A lysine near the end of a helix marked one edge of our site on the FMN-binding protein from Clostridioides. Beside it ran strands bearing an isoleucine, a tyrosine and a leucine, and facing them was an antibody Fv. Everything I say about structure and binding comes from computed predictions, with nothing measured.

Here was the target: MVVKDIDINNVKNGIYTGSADNNLVKATVSVEVNNGKIQNINILKHDHLLGKPAEKITTSIIKQQSLDVDAITSATYSSNTIRKAVENALRKGE

And here was the starting antibody: VH: QVQLVQSGSEVKKPGASVKVSCKASGYTFTDYVISWVRQAPGQGLEWMGWISPYSGDTKYGNNLQGRVTVTTDTSTATAYMEVRSLTSDDTAVYYCARSNPEEWFSGFDVWGQGTLVTVSS VL: DVVMTQSPLSLPVTLGQPASISCRSSQSLVDSDGNTYLNWFQQRPGQSPRRLIYKGSNRASGVPDRFSGSGSGTTFTLKISRVEAEDVGIYYCMQFRQYPFTFGQGTKVEIK

Folding the sequences together gives this model.
């Protein structure tokens, strides 16, 4: 699955939900955007086998204000699924 | 059958705390977000906050954030809401309700029966 | 905060006649994909609220087809095509577009 970066300044204020599913990993997130910044990302569901460490990627996304962040070591599938769920959420505000 | 069953009514004095429980059954507790909503007598509904039993994340409404704590115990499938430093303005029926995270907050599809908390001097 | 304003606040109705409840938001509740962040709830006397309509127009499971929701942007309507005695109660709209989640003041439906 391909994750494209988004200019957060183009995302309207609000709460957005997004999900992604690659048949092995499923993630559902909530993203709060205020004044051109991602304020919070909450993982509400993450169906995975060994992908728990990838949940830290939300911290990287918030710190960098970008979806273009490195995957978490040994959890690339979950990392990319969470990144895609965040992209899908943010696009609802463009 | 999906149910949220709340603890019984409470009578408290000003300055005390109250902790209301909400026991879930009939579904996987960690799959749904739990919100708390209150209703003062003869008044409308006020959203107090939510908790994710999956992550432990919380969000609170503006009016009660400093006095309200929501928690869960996943081993008993139970959510809790505590209000500290009670005043008579906190007299209300307190409800828990769940939401499907895939359609997050479009839900409140199942509500508890409500818990009356009366604060009187 | 997003302010939700319901009209009317009291709605006396005749059995078998239509009823209409309006809800207006201080900000748009629709995203760029057209998703509507508005729910309607019914609270019968002495009972917990129950969900009637979600995402603006979708009828919740078990809700009779005489209930319908419509609207877009900042203006939303709940309609009851033919009011029945069991429809007595208070109806609330709620937005979940922004924190904090907020409800309208409620519309009390009662039989004339």
């Amino acid at each position: 699955m391909v994750v494209k970066d988004i200019d957060i300044n183009n995302v309207k204020n609000g709460i957005y939900t997004g999900s992604a599913d690659n048949n092995l990993v499923k993630a559902t997130v909530s993203v709060e955007v205020n004044n051109g910044k991602i304020q919070n990302i909450n993982i509400l569901k993450h169906d995975h086998l060994l992908g728990k460490p990838a949940e830290k990627i939300t911290t990287s996304i918030i710190k960098q204000q970008s979806l273009d962040v490195d995957a978490i070591t040994s959890a690339t599938y979950s990392s990319n699924t969470i990144r895609k769920a965040v992209e899908n959420a943010l696009r609802k505000g463009e | 059958q999906v149910q949220l069953v709340q603890s019984g009514s409470e009578v408290k004095k000003p300055g005390a705390s109250v902790k209301v429980s909400c026991k879930a059954s009939g579904y996987t507790f960690t799959d749904y977000v739990i919100s708390w909503v209150r209703q003062a007598p003869g008044q409308g509904l006020e959203w107090m906050g939510w908790i994710s039993p999956y992550s432990g994340d919380t969000k609170y409404g503006n009016n009660l954030q400093g006095r309200v704590t929501v928690t869960t115990d996943t081993s008993t499938a139970t959510a809790y809401m505590e209000v500290r430093s009670l005043t008579s303005d906190d007299t209300a029926v307190y409800y828990c309700a769940r939401s499907n995270p895939e359609e997050w907050f479009s839900g409140f599809d199942v509500w508890g029966q409500g818990t009356l908390v009366t604060v009187s001097s | 905060d997003v302010v939700m304003t319901q009209s009317p606040l009291s709605l006396p109705v005749t059995l078998g006649q239509p009823a209409s409840i309006s809800c207006r938001s201080s900000q748009s509740l629709v995203d760029s994909d057209g998703n509507t962040y508005l729910n309607w709830f019914q609270q019968r006397p002495g009972q917990s609220p129950r969900r009637l309509i979600y995402k603006g127009s979708n009828r919740a499971s078990g809700v009779p087809d005489r209930f319908s929701g419509s609207g877009s942007g900042t203006t939303f309507t709940l309609k009851i095509s033919r009011v029945e005695a069991e429809d007595v109660g208070i109806y609330y709209c709620m937005q979940f577009r922004q924190y904090p989640f907020t409800f309208g003041q409620g519309t009390k439906v009662e039989i004339k």

Numbering runs sequentially along each chain. I'll call antibody residues heavy-chain or light-chain; the others, like that lysine, K92, belong to the target. Each step began from the best design so far, the template.

We began with light-chain R97M/Q98L in CDR-L3. The arginine hydrogen-bonded to Y16 and, backbone to backbone, to I15, while the glutamine grazed N13, G14 and I15. Predicted affinity was much higher, and this became the template. Methionine kept the backbone bond and lay against Y16, and leucine settled onto N13 and G14. Better nonpolar packing may explain the pair's gain.

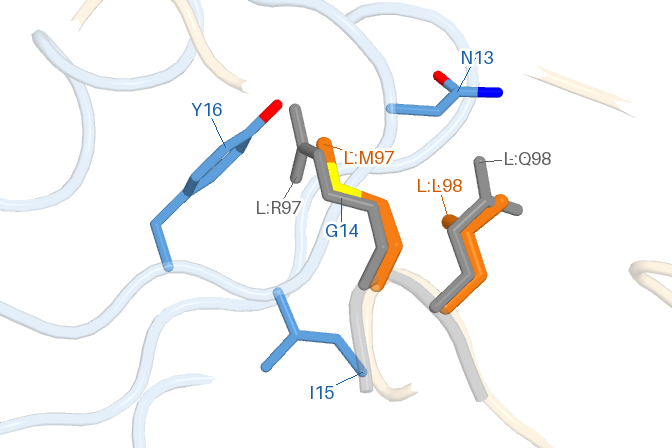
Light-chain R97M/Q98L beside N13, G14, I15 and Y16, with old side chains gray, new ones orange and target residues blue. Here and below, any dashes link polar atoms that lie close in one sampled model; the text counts only contacts that most of the models share.

Next came heavy-chain D57M with light-chain L98R/F101L. The aspartate hydrogen-bonded to N42, the leucine covered N13 and G14, and the phenylalanine brushed I15. The computed effect on binding was strongly unfavorable. The complex could not be modelled reliably, so no contacts explained why.

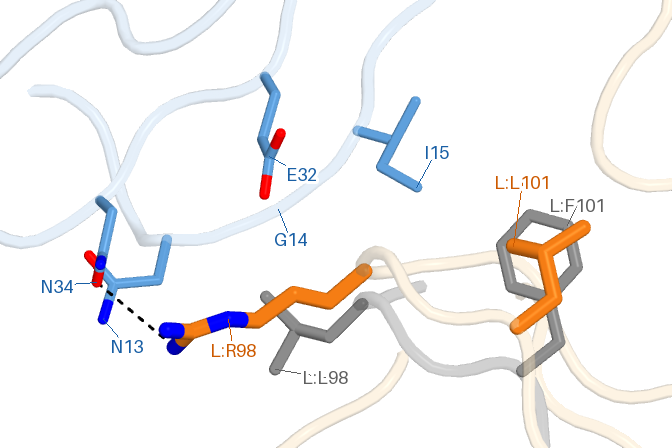
Light-chain L98R/F101L near N13, G14 and I15.

Heavy-chain E102N with light-chain L98N replaced that same leucine and a glutamate salt-bridged to K26 and K45. With these swaps, predicted engagement was badly impaired. Both asparagines only skimmed the target, suggesting a combined cost in charge pairing and packing.

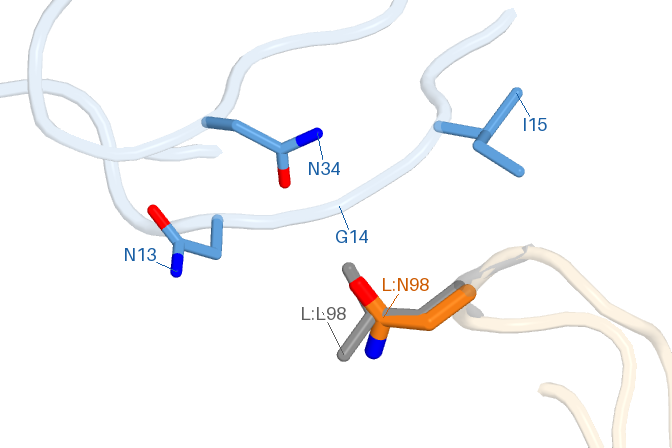
Light-chain L98N near N13, G14 and I15.

In CDR-L1, light-chain D33Y/N35D changed two residues that scarcely reached K92. The effect was modelled as favorable, and both were carried forward. Tyrosine rested against K92, while the new aspartate made no lasting contact. An aromatic ring can cover a lysine's hydrocarbon stem, which may have helped.

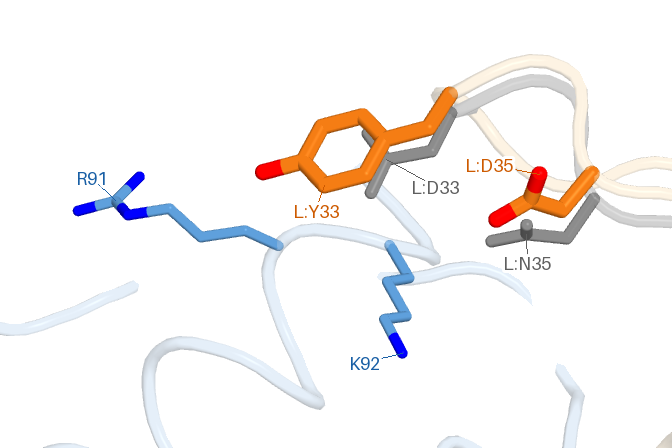
Light-chain D33Y/N35D beside R91 and K92.

The next step paired heavy-chain F105S with light-chain Y99W. The phenylalanine grazed T17 and K92, and the tyrosine lay against I15 and E32. With this pair, the target was expected to be held far more weakly. Tryptophan kept I15 but lost E32, and heavy-chain W104 left L44. New contacts elsewhere apparently could not repay the disturbed packing.

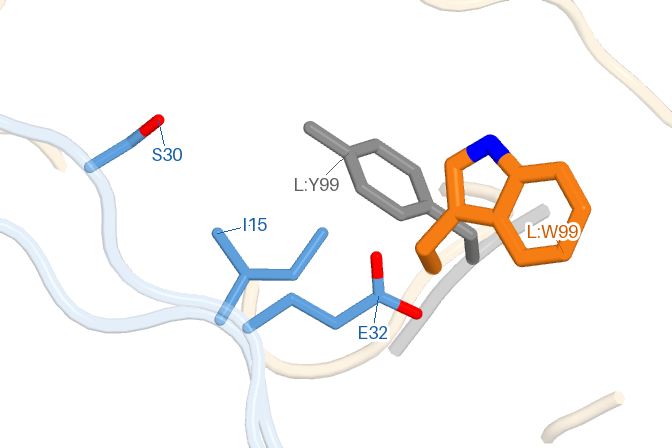
Light-chain Y99W near I15, S30 and E32.

Light-chain M97R/F101L exchanged the methionine at I15 and Y16 and the phenylalanine against I15. The predicted bond with the target was about as strong as in the template, which stayed. Arginine added hydrogen bonds to Y16 and the N13 backbone, while leucine hardly reached I15. Perhaps gain and loss cancelled.

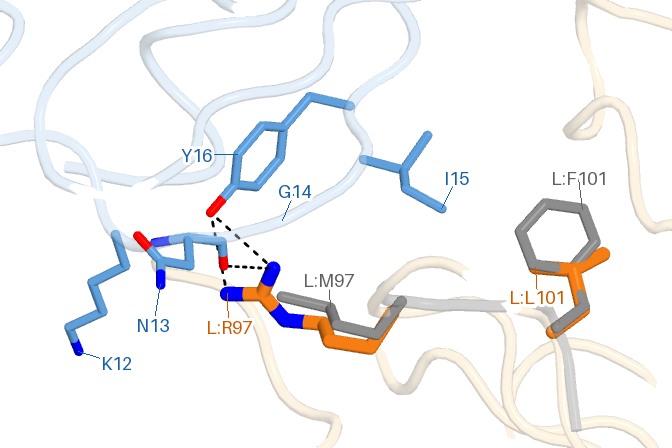
Light-chain M97R/F101L beside N13, I15 and Y16.

Then came heavy-chain P101V with light-chain S32H/Y99I. Proline touched L44, serine hydrogen-bonded to the R91 and K92 backbone, and tyrosine met I15 and E32. Computed affinity was much lower. The antibody shifted, with valine on T28 and K45, histidine on R91 and isoleucine on I15. Losing the serine's bonds and the salt bridge from heavy-chain K59 to E32 plausibly contributed.

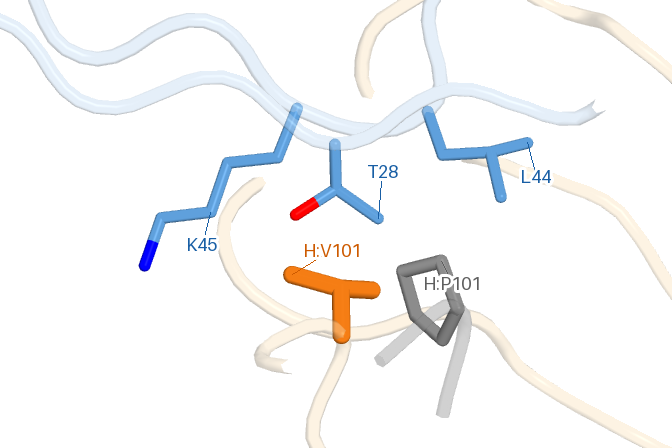
Heavy-chain P101V near T28, L44 and K45.

Heavy-chain W104G/F105V in CDR-H3 arrived with light-chain V30E. Tryptophan had covered T17 and L44, phenylalanine had brushed T17 and K92, and valine had grazed K12. The predicted effect on binding was favorable, making this the template. The new valine took up L44, glycine touched little, and glutamate found no steady partner. Heavy-chain D31 gained a salt bridge to K45, and light-chain Y37 reached Y16. A slimmer loop may have let its neighbors settle closer.

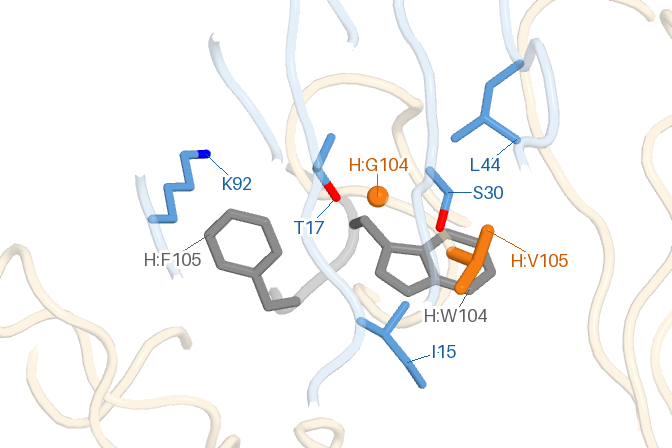
Heavy-chain W104G/F105V near T17, L44 and K92.

Heavy-chain P101V returned with light-chain N58E. The proline now rested on K45, and the asparagine had no stable contact. Engagement was predicted to be severely impaired. No trustworthy arrangement emerged, leaving the cause open.

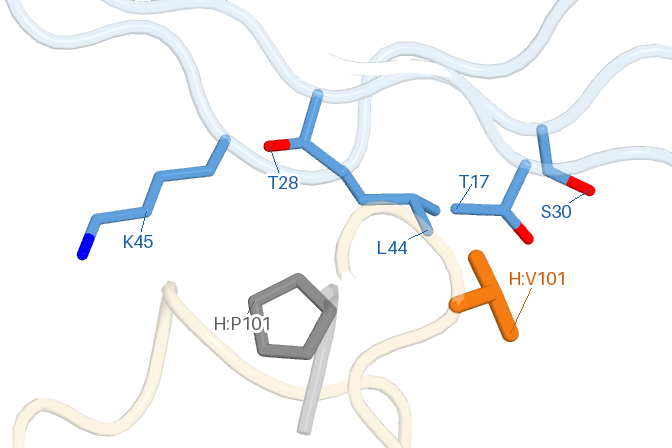
Heavy-chain P101V, laid onto the template's pose, near T28, L44 and K45.

Heavy-chain T58I with light-chain D31E changed a threonine outside the interface and an aspartate against K92. The modelled effect was neutral, and neither was kept. Glutamate still met K92 and isoleucine stayed clear, so the chemistry probably changed little.

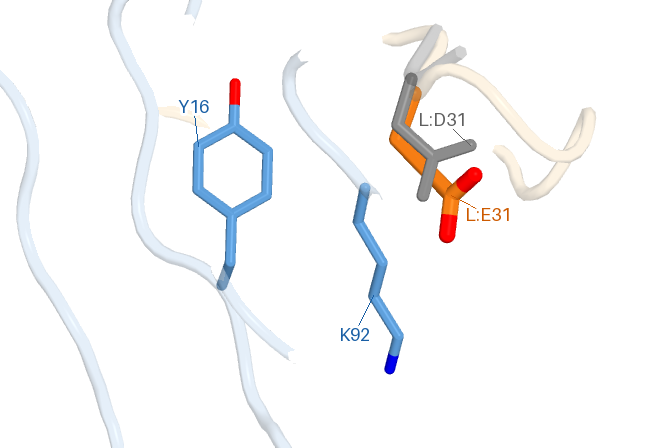
Light-chain D31E beside Y16 and K92.

Heavy-chain S55P with light-chain F96M altered residues that only brushed I43 and I15, respectively. With these adopted, the predicted hold was far weaker. The antibody could not be placed with confidence. Proline might have distorted CDR-H2, but that is a guess.

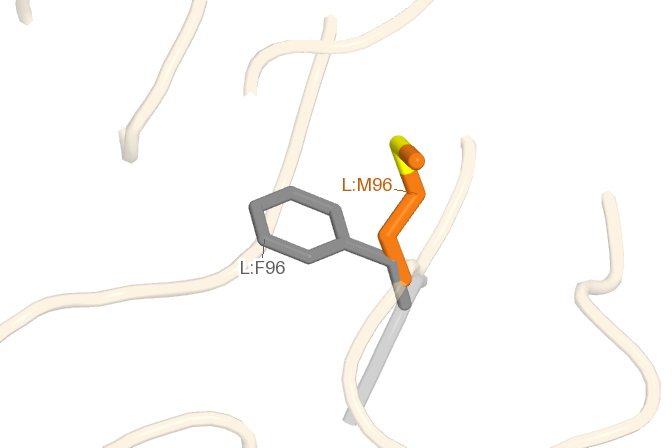
Light-chain F96M, laid onto the template's pose, with no target residue close enough to draw.

Light-chain E30W/D31F replaced an unpartnered glutamate and the aspartate on K92. The computed bond with the target was weaker than the template's. Tryptophan reached K12 and the K92 backbone, but phenylalanine made no lasting contact, and light-chain S32 lost some backbone bonds. The two rings may have unsettled the loop.

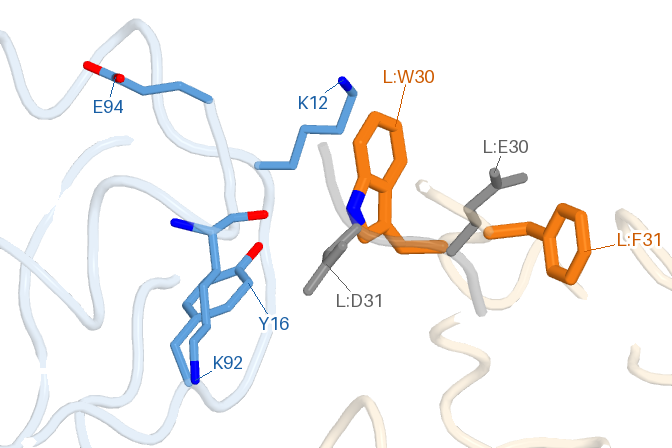
Light-chain E30W/D31F near K12, Y16 and K92.

Heavy-chain V33L/T58I/P101V changed a valine grazing L44, the noncontacting threonine and the proline on K45. Predicted affinity was similar, so the template stood. The new valine touched both L44 and K45, while packing on E55 and N42 slipped, perhaps an even trade. So the proline was replaceable in this company.

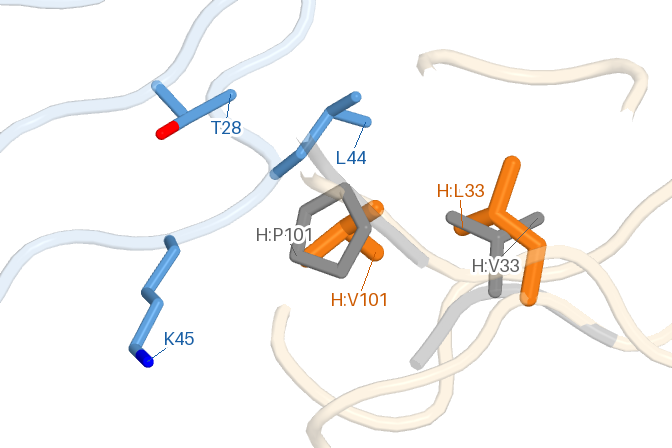
Heavy-chain V33L/P101V near T28, L44 and K45.

Heavy-chain G104W with light-chain Y33D/M97R restored starting residues. Glycine had skimmed T17 and L44, tyrosine had covered K92, and methionine had met I15 and Y16. Modelled engagement was greatly impaired. Tryptophan and arginine hydrogen-bonded to T17 and Y16, respectively, but aspartate scarcely reached K92. Heavy-chain D31 also lost K45 and light-chain Y37 lost Y16, and these losses apparently outweighed the new bonds.

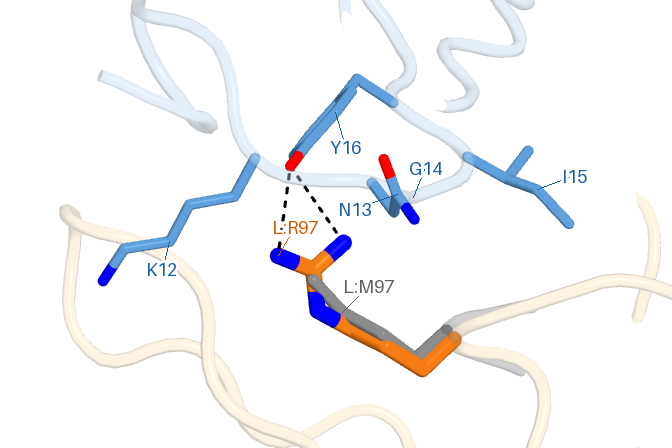
Light-chain M97R beside I15 and Y16.

Heavy-chain D31E with light-chain Y99F changed the aspartate bridging to K45 and the tyrosine on I15 and E32. The predicted effect was unfavorable. Glutamate touched K45 without a salt bridge, while phenylalanine kept both contacts. The lost bridge or the missing hydroxyl could have been responsible.

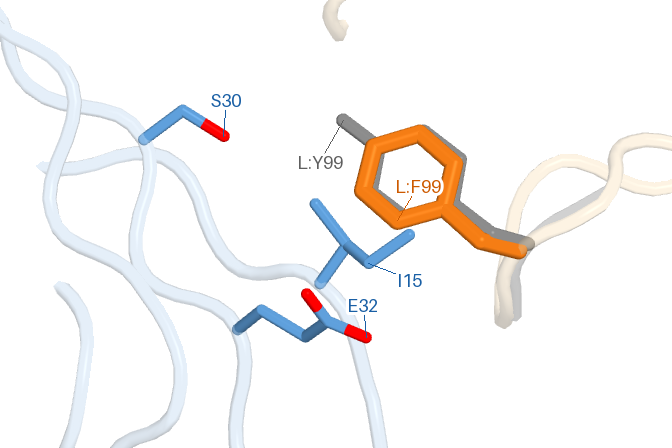
Light-chain Y99F near I15, S30 and E32.

Heavy-chain V105R with light-chain S32K replaced the valine on L44 and the serine bonded to the backbone of R91, K92 and E94. The target was expected to be held much more weakly. No dependable structure showed why, though long cationic side chains seemed ill suited to a leucine surface and a basic helix end.

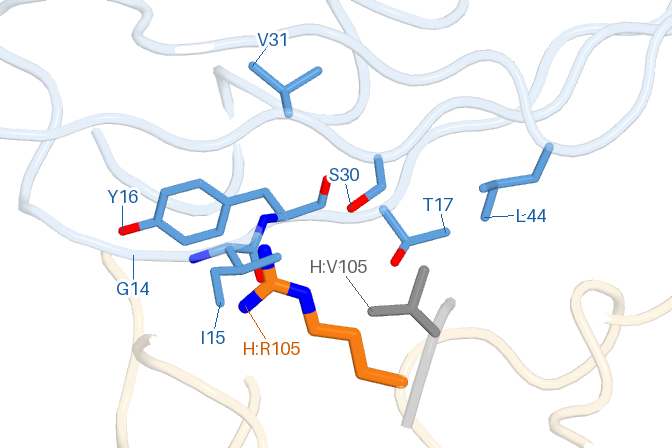
Heavy-chain V105R, laid onto the template's pose, near I15, T17 and L44.

The best design therefore carried heavy-chain W104G/F105V and light-chain V30E/D33Y/N35D/R97M/Q98L. Its interface was confidently modelled, and its predicted binding was far better than at the start.

Here was its sequence: VH: QVQLVQSGSEVKKPGASVKVSCKASGYTFTDYVISWVRQAPGQGLEWMGWISPYSGDTKYGNNLQGRVTVTTDTSTATAYMEVRSLTSDDTAVYYCARSNPEEGVSGFDVWGQGTLVTVSS VL: DVVMTQSPLSLPVTLGQPASISCRSSQSLEDSYGDTYLNWFQQRPGQSPRRLIYKGSNRASGVPDRFSGSGSGTTFTLKISRVEAEDVGIYYCMQFMLYPFTFGQGTKVEIK

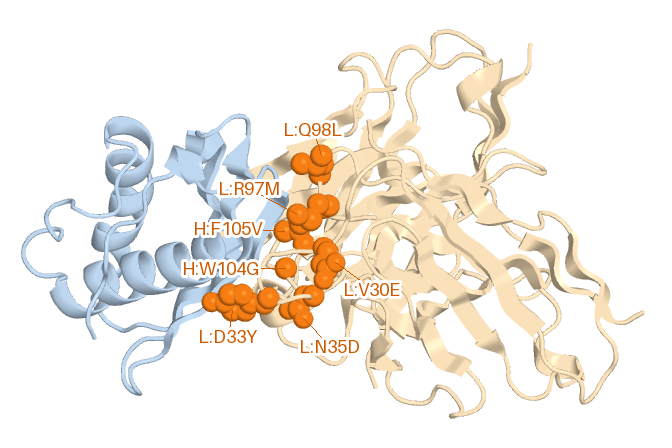
The final complex, with the target pale blue, the binder pale orange and changed side chains as orange spheres.

So what did this target want? Around K92, the predictions favored an acid at light-chain 31, a small hydrogen-bonding serine at light-chain 32 and tyrosine at light-chain 33. From N13 to Y16, they favored a backbone bond from light-chain 97, leucine at light-chain 98 and tyrosines at light-chain 37 and 99. At L44 they favored compact, nonpolar heavy-chain V105 beside a glycine. Heavy-chain D31 and K59 supplied opposite charges for K45 and E32, while heavy-chain Y54 and D57 hydrogen-bonded to E55 and N42.

The predictions went against bulky residues at light-chain 31 or 32, polar replacements at light-chain 98 or heavy-chain 105, and every substitute tried for light-chain Y99. Since swaps always came in groups, each preference remains an inference about what worked together.